Shaping an antibody interface against Psb28

A tryptophan on a helix, with a methionine one turn along, marks a hydrophobic patch on the photosystem II reaction center protein Psb28 of Cyanidioschyzon merolae. Here a series of antibody Fv variants is compared at that site. The structures are computed rather than measured, as is every verdict on whether a change strengthens binding, weakens it or leaves it alone.

Target sequence: MASIQFIQGVDEDIIPTVRLTRSRDGQTGTAVFRFVQPKLLQQQGEITGMYMIDEEGEIVTREVQAKFVNGQPQIIEALYVMKNAQAWERFMRFMNRYAEAKGLSFQRS

Starting design: VH: QVQLVQSGAEVKKPGASVKVSCKAFGYNFLIYNVHWVRQAPGQGLEWVGWIFPIIDETKYAQKFQGRVTMTRDTSISTAYMELSRLRSDDTAVYYCARMVLGKRSSRFDVWGQGTMVTVSS VL: DIQMTQSPSSVSASVGDRVTIACRASQDISSYLNWYQQRPGKAPQLLIYAASTLQSGVPSRFSGSGSGTDFTLTINSLQPEDFATYYCQQADYSTSTFGGGTKLEIK

Backbone model:
């Protein structure tokens, strides 16, 4: 079953919103994930990445930032950069599986 | 439960345009390409193009470039195909289909019921 | 651009027969080949993908084989409901090309 983890072995149950972009030539793309009040914010330790896990293995991004509201960490944003068409297609296979399993919202960029 | 439901049959005169709709049910419309395929009476299947709804990206077969426009309305999970400057040889059943991605596989796993477009004087 | 050639264009066979339908690509397409069944008056339905993988719900009498440029669909022990037209398709993310179809008629 497709899942997202910030800590290996611990599924993130908060459903993110996702903004996707793709270059006109189809050779690059980005995905920005936004998690509001994710459960990882209640845990000690550093966030070193976001793991997108499905039957084909895992996709990892290290570009993860906490965003603060009134001095409290309320939002996690993760950026995944797809540097070629193969990465885009692999990512879309993950997103299709995750959306079928979890019910995902998307935003147009 | 996953299904694609298309608009009803159309009769058009040469030179007119037609816009066929394809409404998606039971899956996340935004993240699967929707392909259009046509079939003239007694003939085989002919690929027209696709739209990727989340980013409004399209690709058209060369034969249709300049006459076809694919759009979508994400609020109602509906894809559209508009074919302009119709000719009698555009008479066909027009299908929409969802493309499923797999490792080393891309295939049309769900098809709409088809929309008959008849172009006659 | 890839062209897909099917043969024969039609075939007549009896219930219980073994039927083989051929599809040839104009260039190497690895195993990126799908087969569809279309019954009269109906939309096509996916039968086989990736040259040899059966879609869920497809009877085991259907099989696909081949890679590169030459592919076959085989029906073992033909049934009355197999009376249909069969299409091969080369498809990748970007484009798609169908073969001309093979009409299977029951004697």
């Amino acid at each position: 079953m497709a899942s997202i983890q910030f800590i290996q072995g611990v599924d993130e149950d908060i459903i993110p919103t996702v903004r996707l972009t793709r270059s006109r030539d189809g050779q690059t793309g980005t995905a920005v994930f936004r998690f509001v009040q994710p459960k990882l914010l209640q845990q000690q330790g550093e966030i070193t990445g976001m793991y997108m896990i499905d039957e084909e293995g895992e996709i990892v991004t290290r570009e993860v930032q906490a965003k603060f509201v009134n001095g409290q960490p309320q939002i996690i944003e993760a950026l995944y950069v797809m540097k070629n068409a193969q990465a885009w297609e692999r990512f879309m296979r993950f997103m299709n599986r995750y959306a079928e399993a979890k019910g995902l919202s998307f935003q147009r960029s | 439960q996953v299904q694609l439901v298309q608009s009803g049959a159309e009769v058009k005169k040469p030179g007119a345009s037609v816009k066929v709709s394809c409404k998606a049910f039971g899956y996340n419309f935004l993240i699967y390409n929707v392909h259009w395929v046509r079939q003239a009476p007694g003939q085989g299947l002919e690929w027209v193009g696709w739209i990727f709804p989340i980013i409004d990206e399209t690709k058209y077969a060369q034969k249709f470039q300049g006459r076809v426009t694919m759009t979508r309305d994400t609020s109602i999970s509906t894809a559209y195909m508009e074919l302009s400057r119709l000719r009698s040889d555009d008479t066909a059943v027009y299908y929409c289909a969802r493309m499923v991605l797999g490792k080393r596989s891309s295939r049309f796993d769900v098809w709409g019921q088809g929309t008959m477009v008849t172009v006659s004087s | 651009d890839i062209q897909m050639t099917q043969s024969p264009s039609s075939v007549s066979a009896s219930v219980g027969d073994r039927v083989t339908i051929a599809c040839r690509a104009s260039q190497d397409i690895s195993s990126y080949l799908n087969w569809y069944q279309q019954r009269p008056g109906k939309a096509p339905q996916l039968l086989i993908y990736a040259a040899s993988t059966l879609q869920s719900g497809v009877p085991s009498r259907f099989s696909g084989s081949g890679s590169g440029t030459d592919f076959t669909l085989t029906i073992n022990s033909l049934q009355p409901e197999d009376f249909a037209t069969y299409y091969c398709q080369q498809a990748d993310y970007s484009t798609s090309t169908f073969g001309g179809g093979t009409k299977l008629e029951i004697k």

Binder residues carry H: for the heavy chain or L: for the light chain, and target residues have no prefix. Numbering runs sequentially along each chain rather than following an antibody scheme.

In the starting model, H:L30 and H:I31 of CDR-H1 rest against F106, while H:F52, H:I54 and H:I55 of CDR-H2 cover L20, W88 and M92 between them. H:E57 forms a salt bridge with R22. H:L101 of CDR-H3 lies across M92 and R93, and L:Y93 of CDR-L3 meets R22 and E89. Each trial is made from and compared with the best design so far, called the reference.

Trial 1 makes the changes H:N28T/H:L30E/H:K103S/H:S106Y, and predicted affinity is higher. In CDR-H1, H:T28 trades a hydrogen bond to the L104 backbone for packing on F106, while H:E30 keeps the leucine's contact with F106 and adds a salt bridge to R108. In CDR-H3, H:S103 settles against E56, which the lysine only grazed, and H:Y106 reaches far enough to hydrogen bond with E89, where the serine had no steady partner. L:Y93 also shifts its hydrogen bond from R22 to W88. The gain cannot be assigned to any one change, and all four enter the reference.

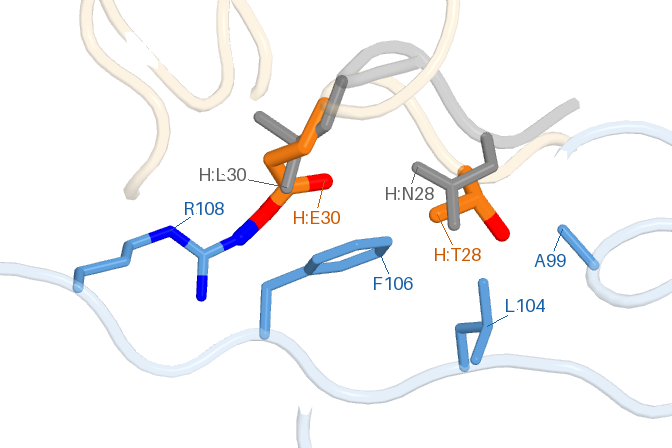
H:N28T and H:L30E near A99, L104, F106 and R108, with old side chains in gray, new ones in orange and target residues in blue. The close-ups each come from a single predicted structure, whose polar contacts are dashed; the text goes by what most predictions agree on, which may be fewer bonds.

Trial 2, H:I55W/H:Y106K, is predicted to impair binding severely. In the reference, H:I55 sits among L20, R22 and W88, and H:Y106 bonds to E89. The variant has no reliable modelled pose, so its contacts cannot be read. An indole may be too bulky for the isoleucine's place, though losing the tyrosine could also contribute. Neither change is kept.

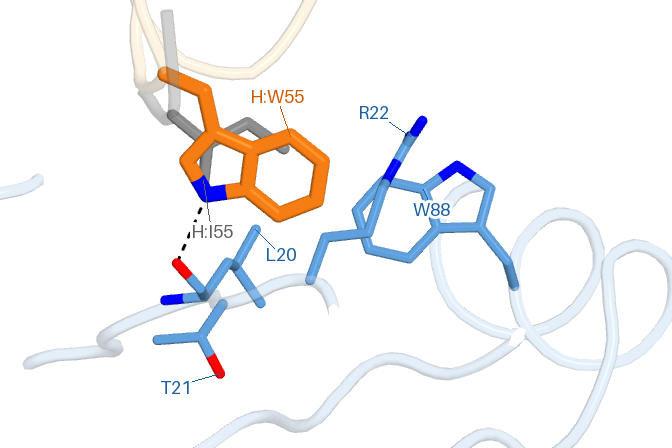
H:I55W with L20, T21, R22 and W88 of the target.

Trial 3 tests H:I31N alone, and predicted affinity is far lower. The isoleucine packs against M95 and F106 while its backbone hydrogen bonds to N96. With asparagine, the binder cannot be placed with confidence. The side chains are similar in size, which suggests that the trouble lies in setting a polar amide against a nonpolar surface. H:I31 stays.

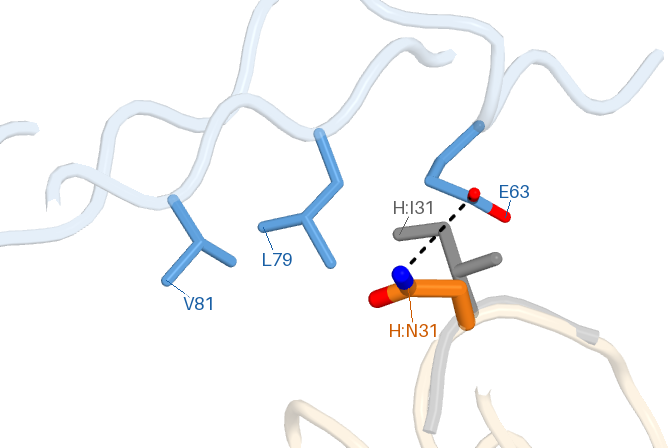
H:I31N with target residues E63, L79 and V81, the old binder laid onto the new pose.

In trial 4, H:I55Y lowers predicted affinity sharply. The isoleucine's fit against L20, R22 and W88 gives way to an uncertain pose. Because this change stands alone, it shows that this CDR-H2 position is sensitive in itself. A compact branched side chain probably suits the spot better than a long, flat ring, and the reference retains it.

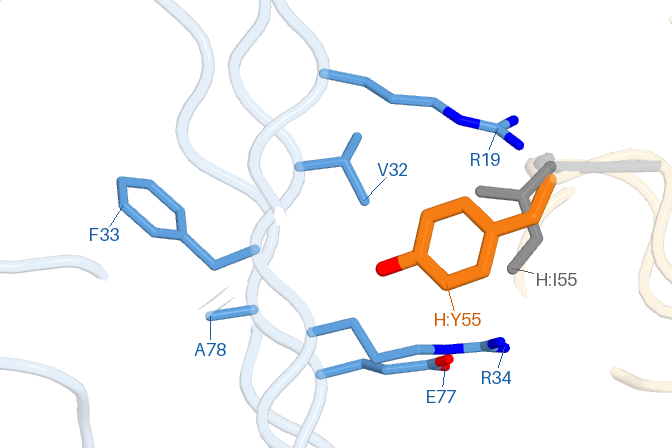
H:I55Y with target residues R19, V32, F33, R34, E77 and A78, the old binder overlaid on the new pose.

Trial 5 introduces H:Y32F/H:M99L, which is predicted to improve binding. Without its hydroxyl, H:F32 cannot hydrogen bond to E100, but the ring packs against that residue as well as N96. H:L99 in CDR-H3 only brushes N96, as the methionine did. Nearby, H:L101 gains contact with N96, and H:Y106 both packs against R93 and hydrogen bonds to it. The benefit may therefore come from CDR-H3 seating more closely on the helix. Both changes are carried forward.

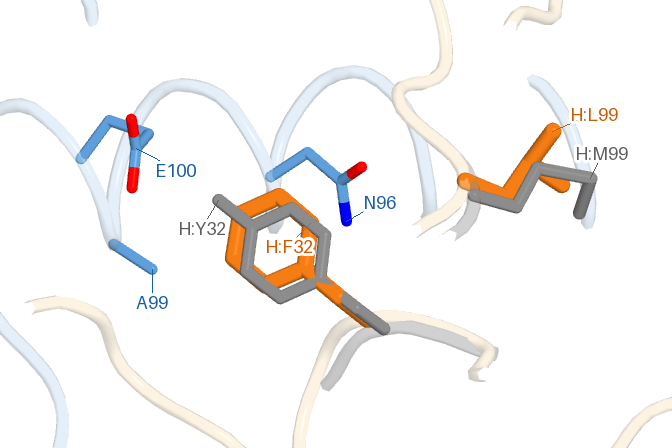
H:Y32F and H:M99L beside N96, A99 and E100.

Trial 6 combines H:I31N/H:W50Q/H:I54L/H:S103N, and predicted affinity falls steeply. The changes affect the packing of H:I31 on M95 and F106, H:I54 on L20 and F106, and H:S103 on E56, along with a glancing contact between H:W50 and R22. No dependable pose emerges. H:I31N was damaging alone and could account for the result, so little can be learned about its companions. The set is dropped.

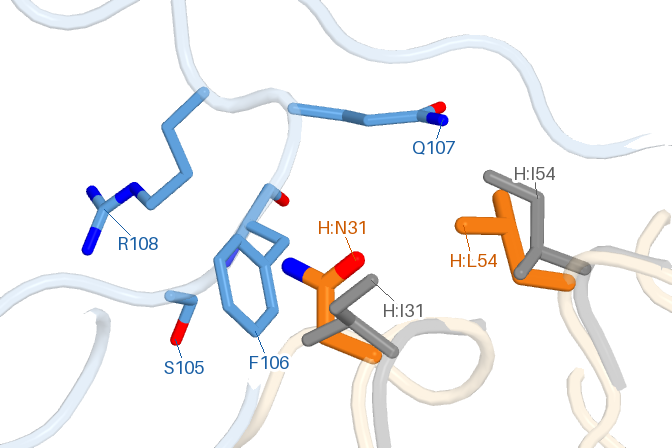
H:I31N and H:I54L with target residues S105, F106, Q107 and R108, the old binder superimposed on the new pose.

With H:F52I/L:Y93L, trial 7 gives much lower predicted affinity. H:F52 lies against L20, W88 and M92, whereas H:I52 merely skims R22. L:L93 still touches E89 but loses the tyrosine's packing and hydrogen bond with W88. Gains elsewhere, including a renewed salt bridge from H:E30 to R108, do not compensate. Withdrawing both rings from W88 at once is a plausible cause, and the reference is unchanged.

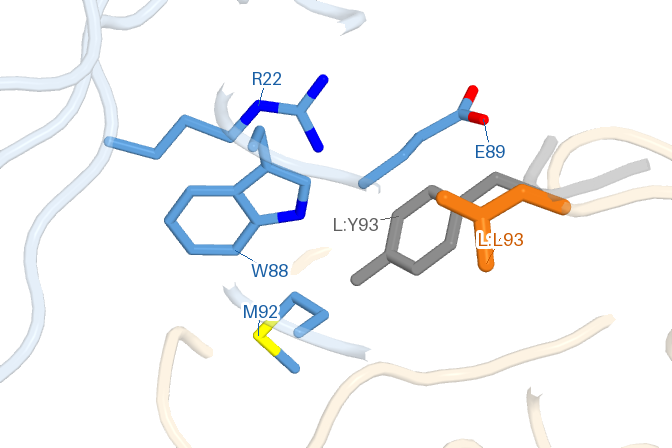
L:Y93L alongside R22, W88, E89 and M92.

Trial 8, H:I55W/H:G102S, brings a large predicted loss of binding. Tryptophan again replaces the isoleucine among L20, R22 and W88, and serine replaces a CDR-H3 glycine that lightly touches R93 and R97. The resulting pose is unreliable. Although the serine might restrict the loop, the earlier results point to the large ring as the likelier cause. Both changes are set aside.

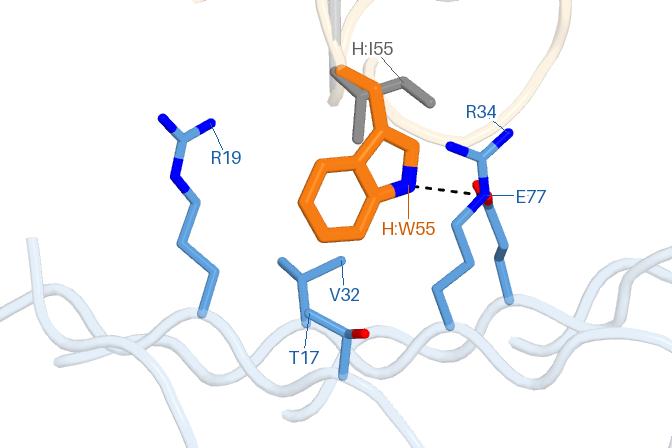
H:I55W with target residues T17, R19, V32, R34 and E77, the old binder laid onto the new pose.

Trial 9 applies H:T28K/H:E57D/H:Y106R/L:Y93V, and predicted affinity is far lower. In the reference, H:T28 touches F106, H:E57 pairs with R22, H:Y106 bonds to E89 and R93, and L:Y93 engages W88 and E89. The variant yields no trustworthy complex. A shorter acid may struggle to reach R22, arginine may be repelled by R93, and valine lacks the group that bonds to W88, but these possibilities cannot be separated. None of the changes is adopted.

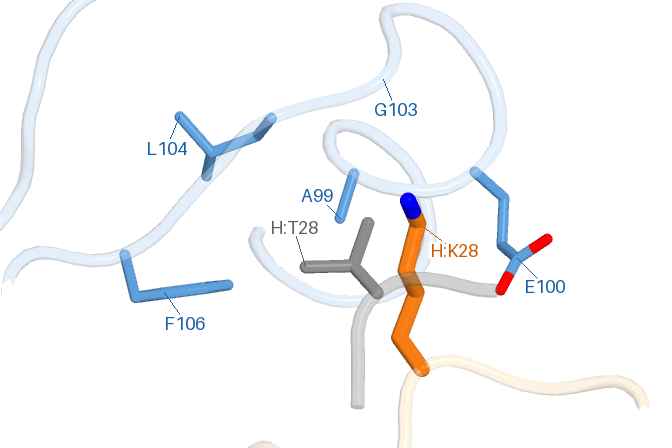
H:T28K near A99, E100, G103, L104 and F106.

In trial 10, H:E30D/H:Y106N is predicted to impair binding. H:D30 rests on F106 as the glutamate did. H:N106, however, makes no steady contact, giving up the tyrosine's hydrogen bonds to E89 and R93, and H:F52 also parts from W88. Asparagine can form hydrogen bonds but seems too short to deliver them to this helix. The reference stands.

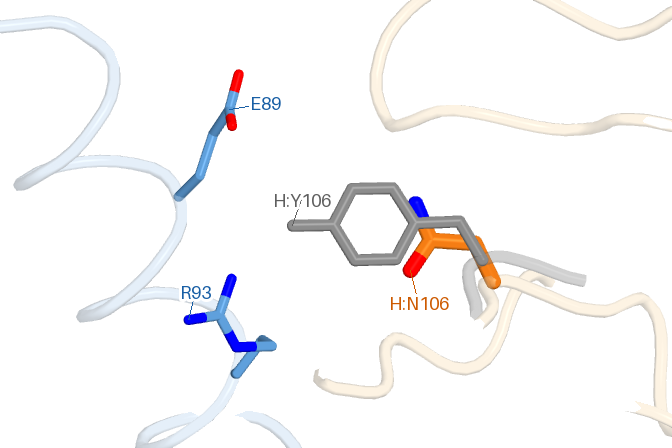
H:Y106N with E89 and R93 of the target.

Trial 11 makes the single change H:F52L, and predicted affinity rises. Where the phenylalanine touched L20, W88 and M92, the leucine keeps only M92, against which H:I31 now packs too. These contacts do not fully explain the gain, though a smaller side chain may let its neighbors settle. Leucine also branches farther from the backbone than the isoleucine of trial 7, but the light-chain change there prevents a clean comparison. H:L52 joins the reference.

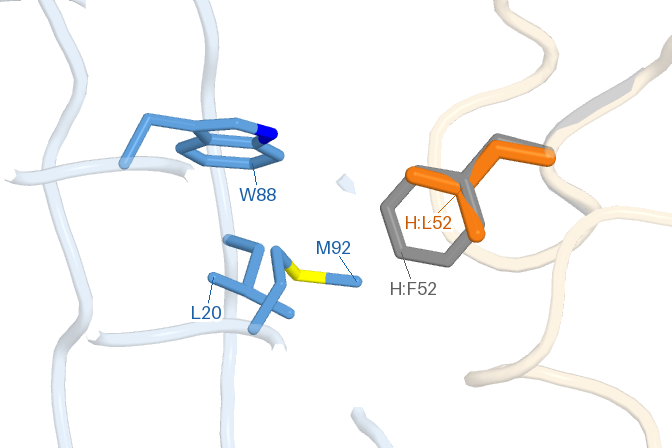
H:F52L beside L20, W88 and M92.

Trial 12 tries H:T28S/H:I31L/H:Y106N/L:Y32R, leaving predicted affinity slightly lower. H:S28 makes only faint contacts in place of the threonine's packing on A99 and F106. H:L31 holds M95 and the backbone bond to N96 but lets go of M92 and F106, and H:N106 again loses E89 and R93. The CDR-L1 position has no steady contact before or after. New backbone hydrogen bonds from H:G26 to S105 and F106 may cushion these losses, but the variant is not retained.

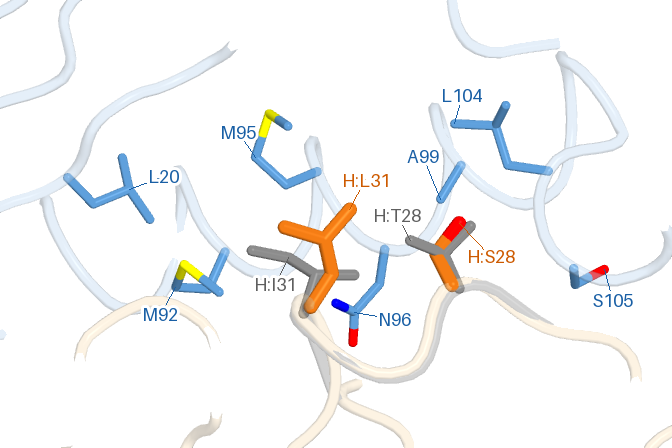
H:I31L and H:T28S with L20, M92, M95, N96, A99, L104 and S105.

Trial 13, H:I31L/H:F32T/H:R98K/H:L101F, is predicted to weaken binding greatly. H:L31 loses M92, and H:T32 offers a hydrogen bond to N96 in place of the ring's packing on N96 and E100. H:K98 keeps the arginine's charge but not its salt bridge to E100. H:F101 stays on M92 and N96 yet leaves R93, as does H:Y106. Since H:I31L also appeared in a variant with only a slight loss, the weakened hold on R93 and E100 is the likelier explanation. All four are discarded.

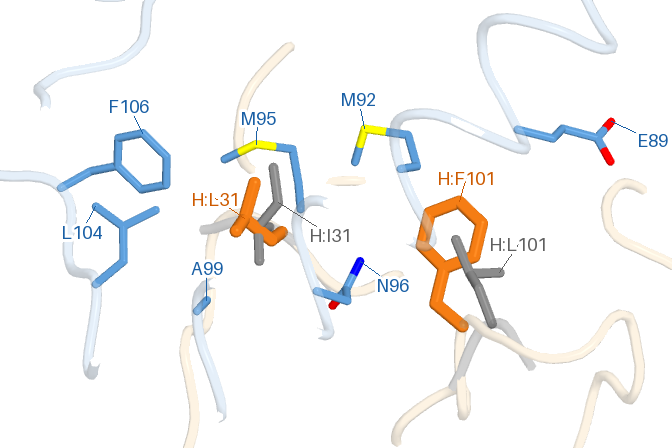
H:I31L and H:L101F with E89, M92, M95, N96, A99, L104 and F106.

In trial 14, H:I31Y/H:S103Y gives far lower predicted affinity. H:I31 normally nestles among M92, M95 and F106, and H:S103 lies against E56. With tyrosine at both positions, the model finds no convincing arrangement. Either ring could crowd a place that a smaller residue already fills, and neither is kept.

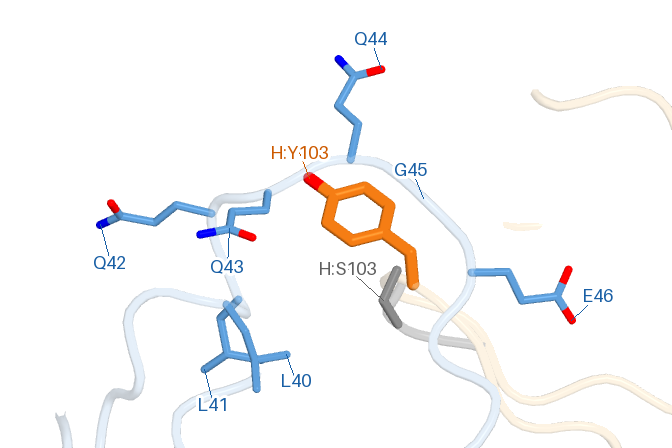
H:S103Y with target residues L40 through E46, the old binder overlaid on the new pose.

Trial 15 makes the pair H:I54Y/H:S103Y, and binding is predicted to suffer heavily. The reference uses H:I54 to span L20 and F106, and H:S103 to meet E56, while the variant's placement is too uncertain to interpret. Excess bulk is again a reasonable inference. H:S103Y is shared with the previous trial, but neither trial isolates it. The reference remains as it was.

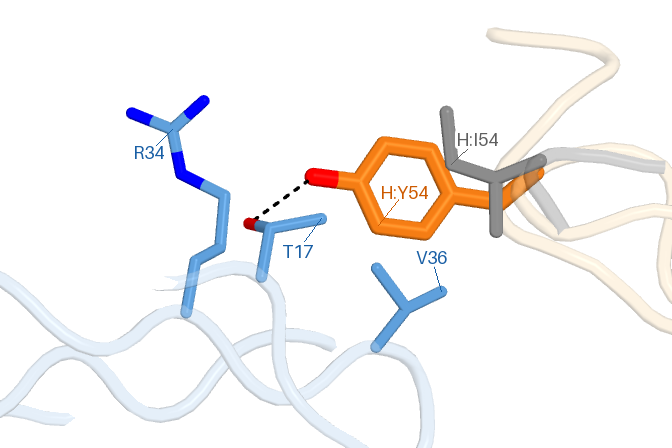
H:I54Y with target residues T17, R34 and V36, the old binder superimposed on the new pose.

Trial 16 restores a hydroxyl through H:F32Y, and predicted affinity is about the same. The ring keeps N96 but no longer packs on E100, and the hydrogen bond of the starting model does not return. H:I31 moves from M92 and M95 to A99, while the binder's backbone gains hydrogen bonds to R108 and S109. Either ring appears acceptable, which hints that H:M99L mattered in trial 5, although the surrounding sequence now differs. H:F32 stays.

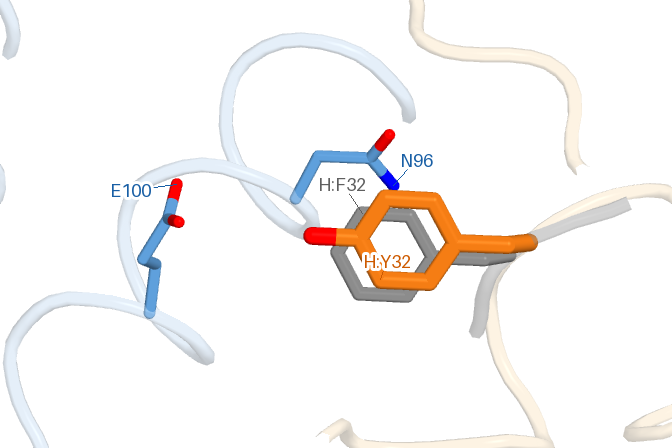
H:F32Y next to N96 and E100.

Trial 17, H:T28V, leaves predicted binding essentially unchanged. Valine has nearly the shape of threonine, with a methyl in place of the hydroxyl. It preserves the packing on A99 and F106 and also touches G103. The hydroxyl thus seems dispensable here, but with no clear gain the reference keeps H:T28.

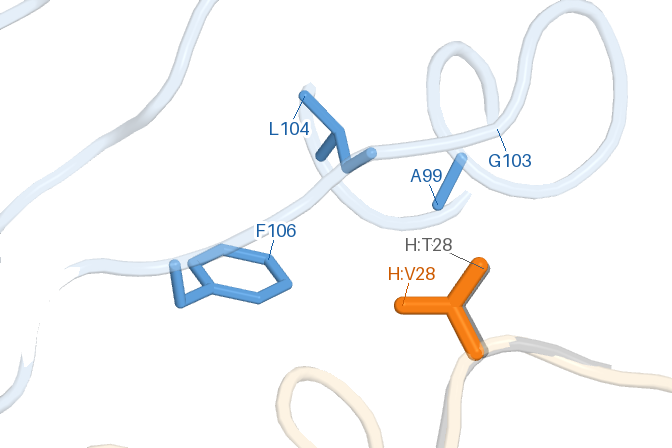
H:T28V near A99, G103, L104 and F106.

Trial 18 brings together H:T28S/H:I55F/H:V100R/H:Y106D, and predicted affinity drops markedly. H:S28 exchanges packing on A99 and F106 for a hydrogen bond to the L104 backbone. H:F55 keeps the isoleucine's partners and adds T21, and H:R100 forms a salt bridge with E100 where the valine only grazed N96. Against this, H:D106 loses E89 and R93, H:L52 leaves M92, H:E30 leaves F106, and H:E57 stops packing on R22. The new ring may displace its neighbors, and the aspartate may be repelled by E89. Added contacts need not mean a better fit, and the set is rejected.

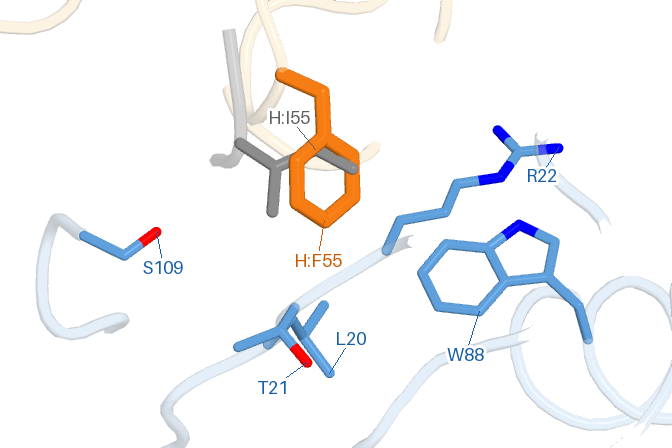
H:I55F among L20, T21, R22, W88 and S109.

In trial 19, H:E30I/H:I54S/H:L101Q/L:Y93N is predicted to impair binding severely. H:E30 had rested on F106, H:I54 on L20 and F106, H:L101 on M92, R93 and N96, and L:Y93 on W88 and E89. The variant has no well-defined pose. Apart from H:E30I, each change puts a more polar side chain at a packing position, which probably strips cover from the hydrophobic patch. None is carried forward.

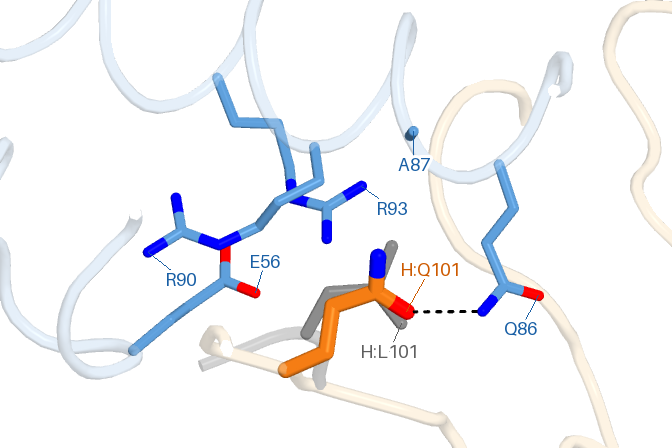
H:L101Q with target residues E56, Q86, A87, R90 and R93, the old binder laid onto the new pose.

The best design overall is the reference established in trial 11. It differs from the start by H:N28T/H:L30E/H:Y32F/H:F52L/H:M99L/H:K103S/H:S106Y, its interface is modelled with confidence, and its predicted affinity is far higher.

Final design: VH: QVQLVQSGAEVKKPGASVKVSCKAFGYTFEIFNVHWVRQAPGQGLEWVGWILPIIDETKYAQKFQGRVTMTRDTSISTAYMELSRLRSDDTAVYYCARLVLGSRSYRFDVWGQGTMVTVSS VL: DIQMTQSPSSVSASVGDRVTIACRASQDISSYLNWYQQRPGKAPQLLIYAASTLQSGVPSRFSGSGSGTDFTLTINSLQPEDFATYYCQQADYSTSTFGGGTKLEIK

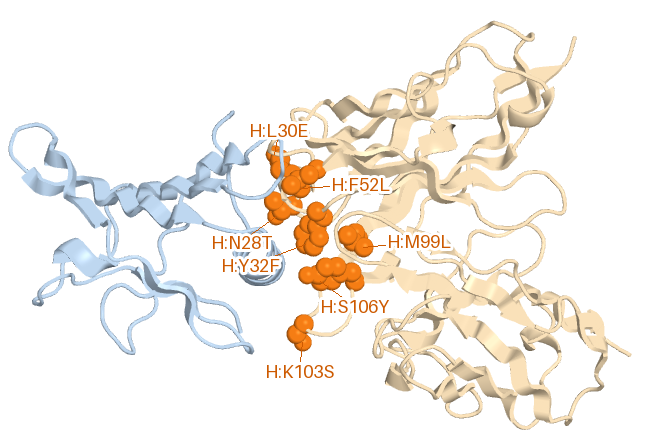
The whole final complex, with the target in pale blue, the binder in pale orange and the side chains that differ from the start as orange spheres.

Against this target, the predictions favor a core of medium-sized aliphatic side chains: H:I31 on M92, M95 and F106, H:L52 on M92, H:I54 on L20 and F106, H:I55 on L20, R22 and W88, and H:L101 on M92, R93 and N96. Single changes support isoleucine over asparagine at H:31, leucine over phenylalanine at H:52, and isoleucine over tyrosine at H:55. The case for H:I54 and H:L101 rests on their contacts and on combined changes.

Around that core, the favored designs use long side chains to reach polar partners. H:E57 pairs with R22 and H:R98 with E100, while H:Y106 hydrogen bonds to E89 and R93, and L:Y93 to W88. A small serine at H:103 lies against E56. There is some freedom at H:28, which accepts threonine or valine, and at H:32, which accepts phenylalanine or tyrosine.

The predictions argue against polar residues in the core and aromatic rings at H:55. Less firmly, since those changes came in groups, they also disfavor rings at H:31, H:54, H:101 and H:103, shortening the salt-bridging side chains, and replacing H:Y106 or L:Y93.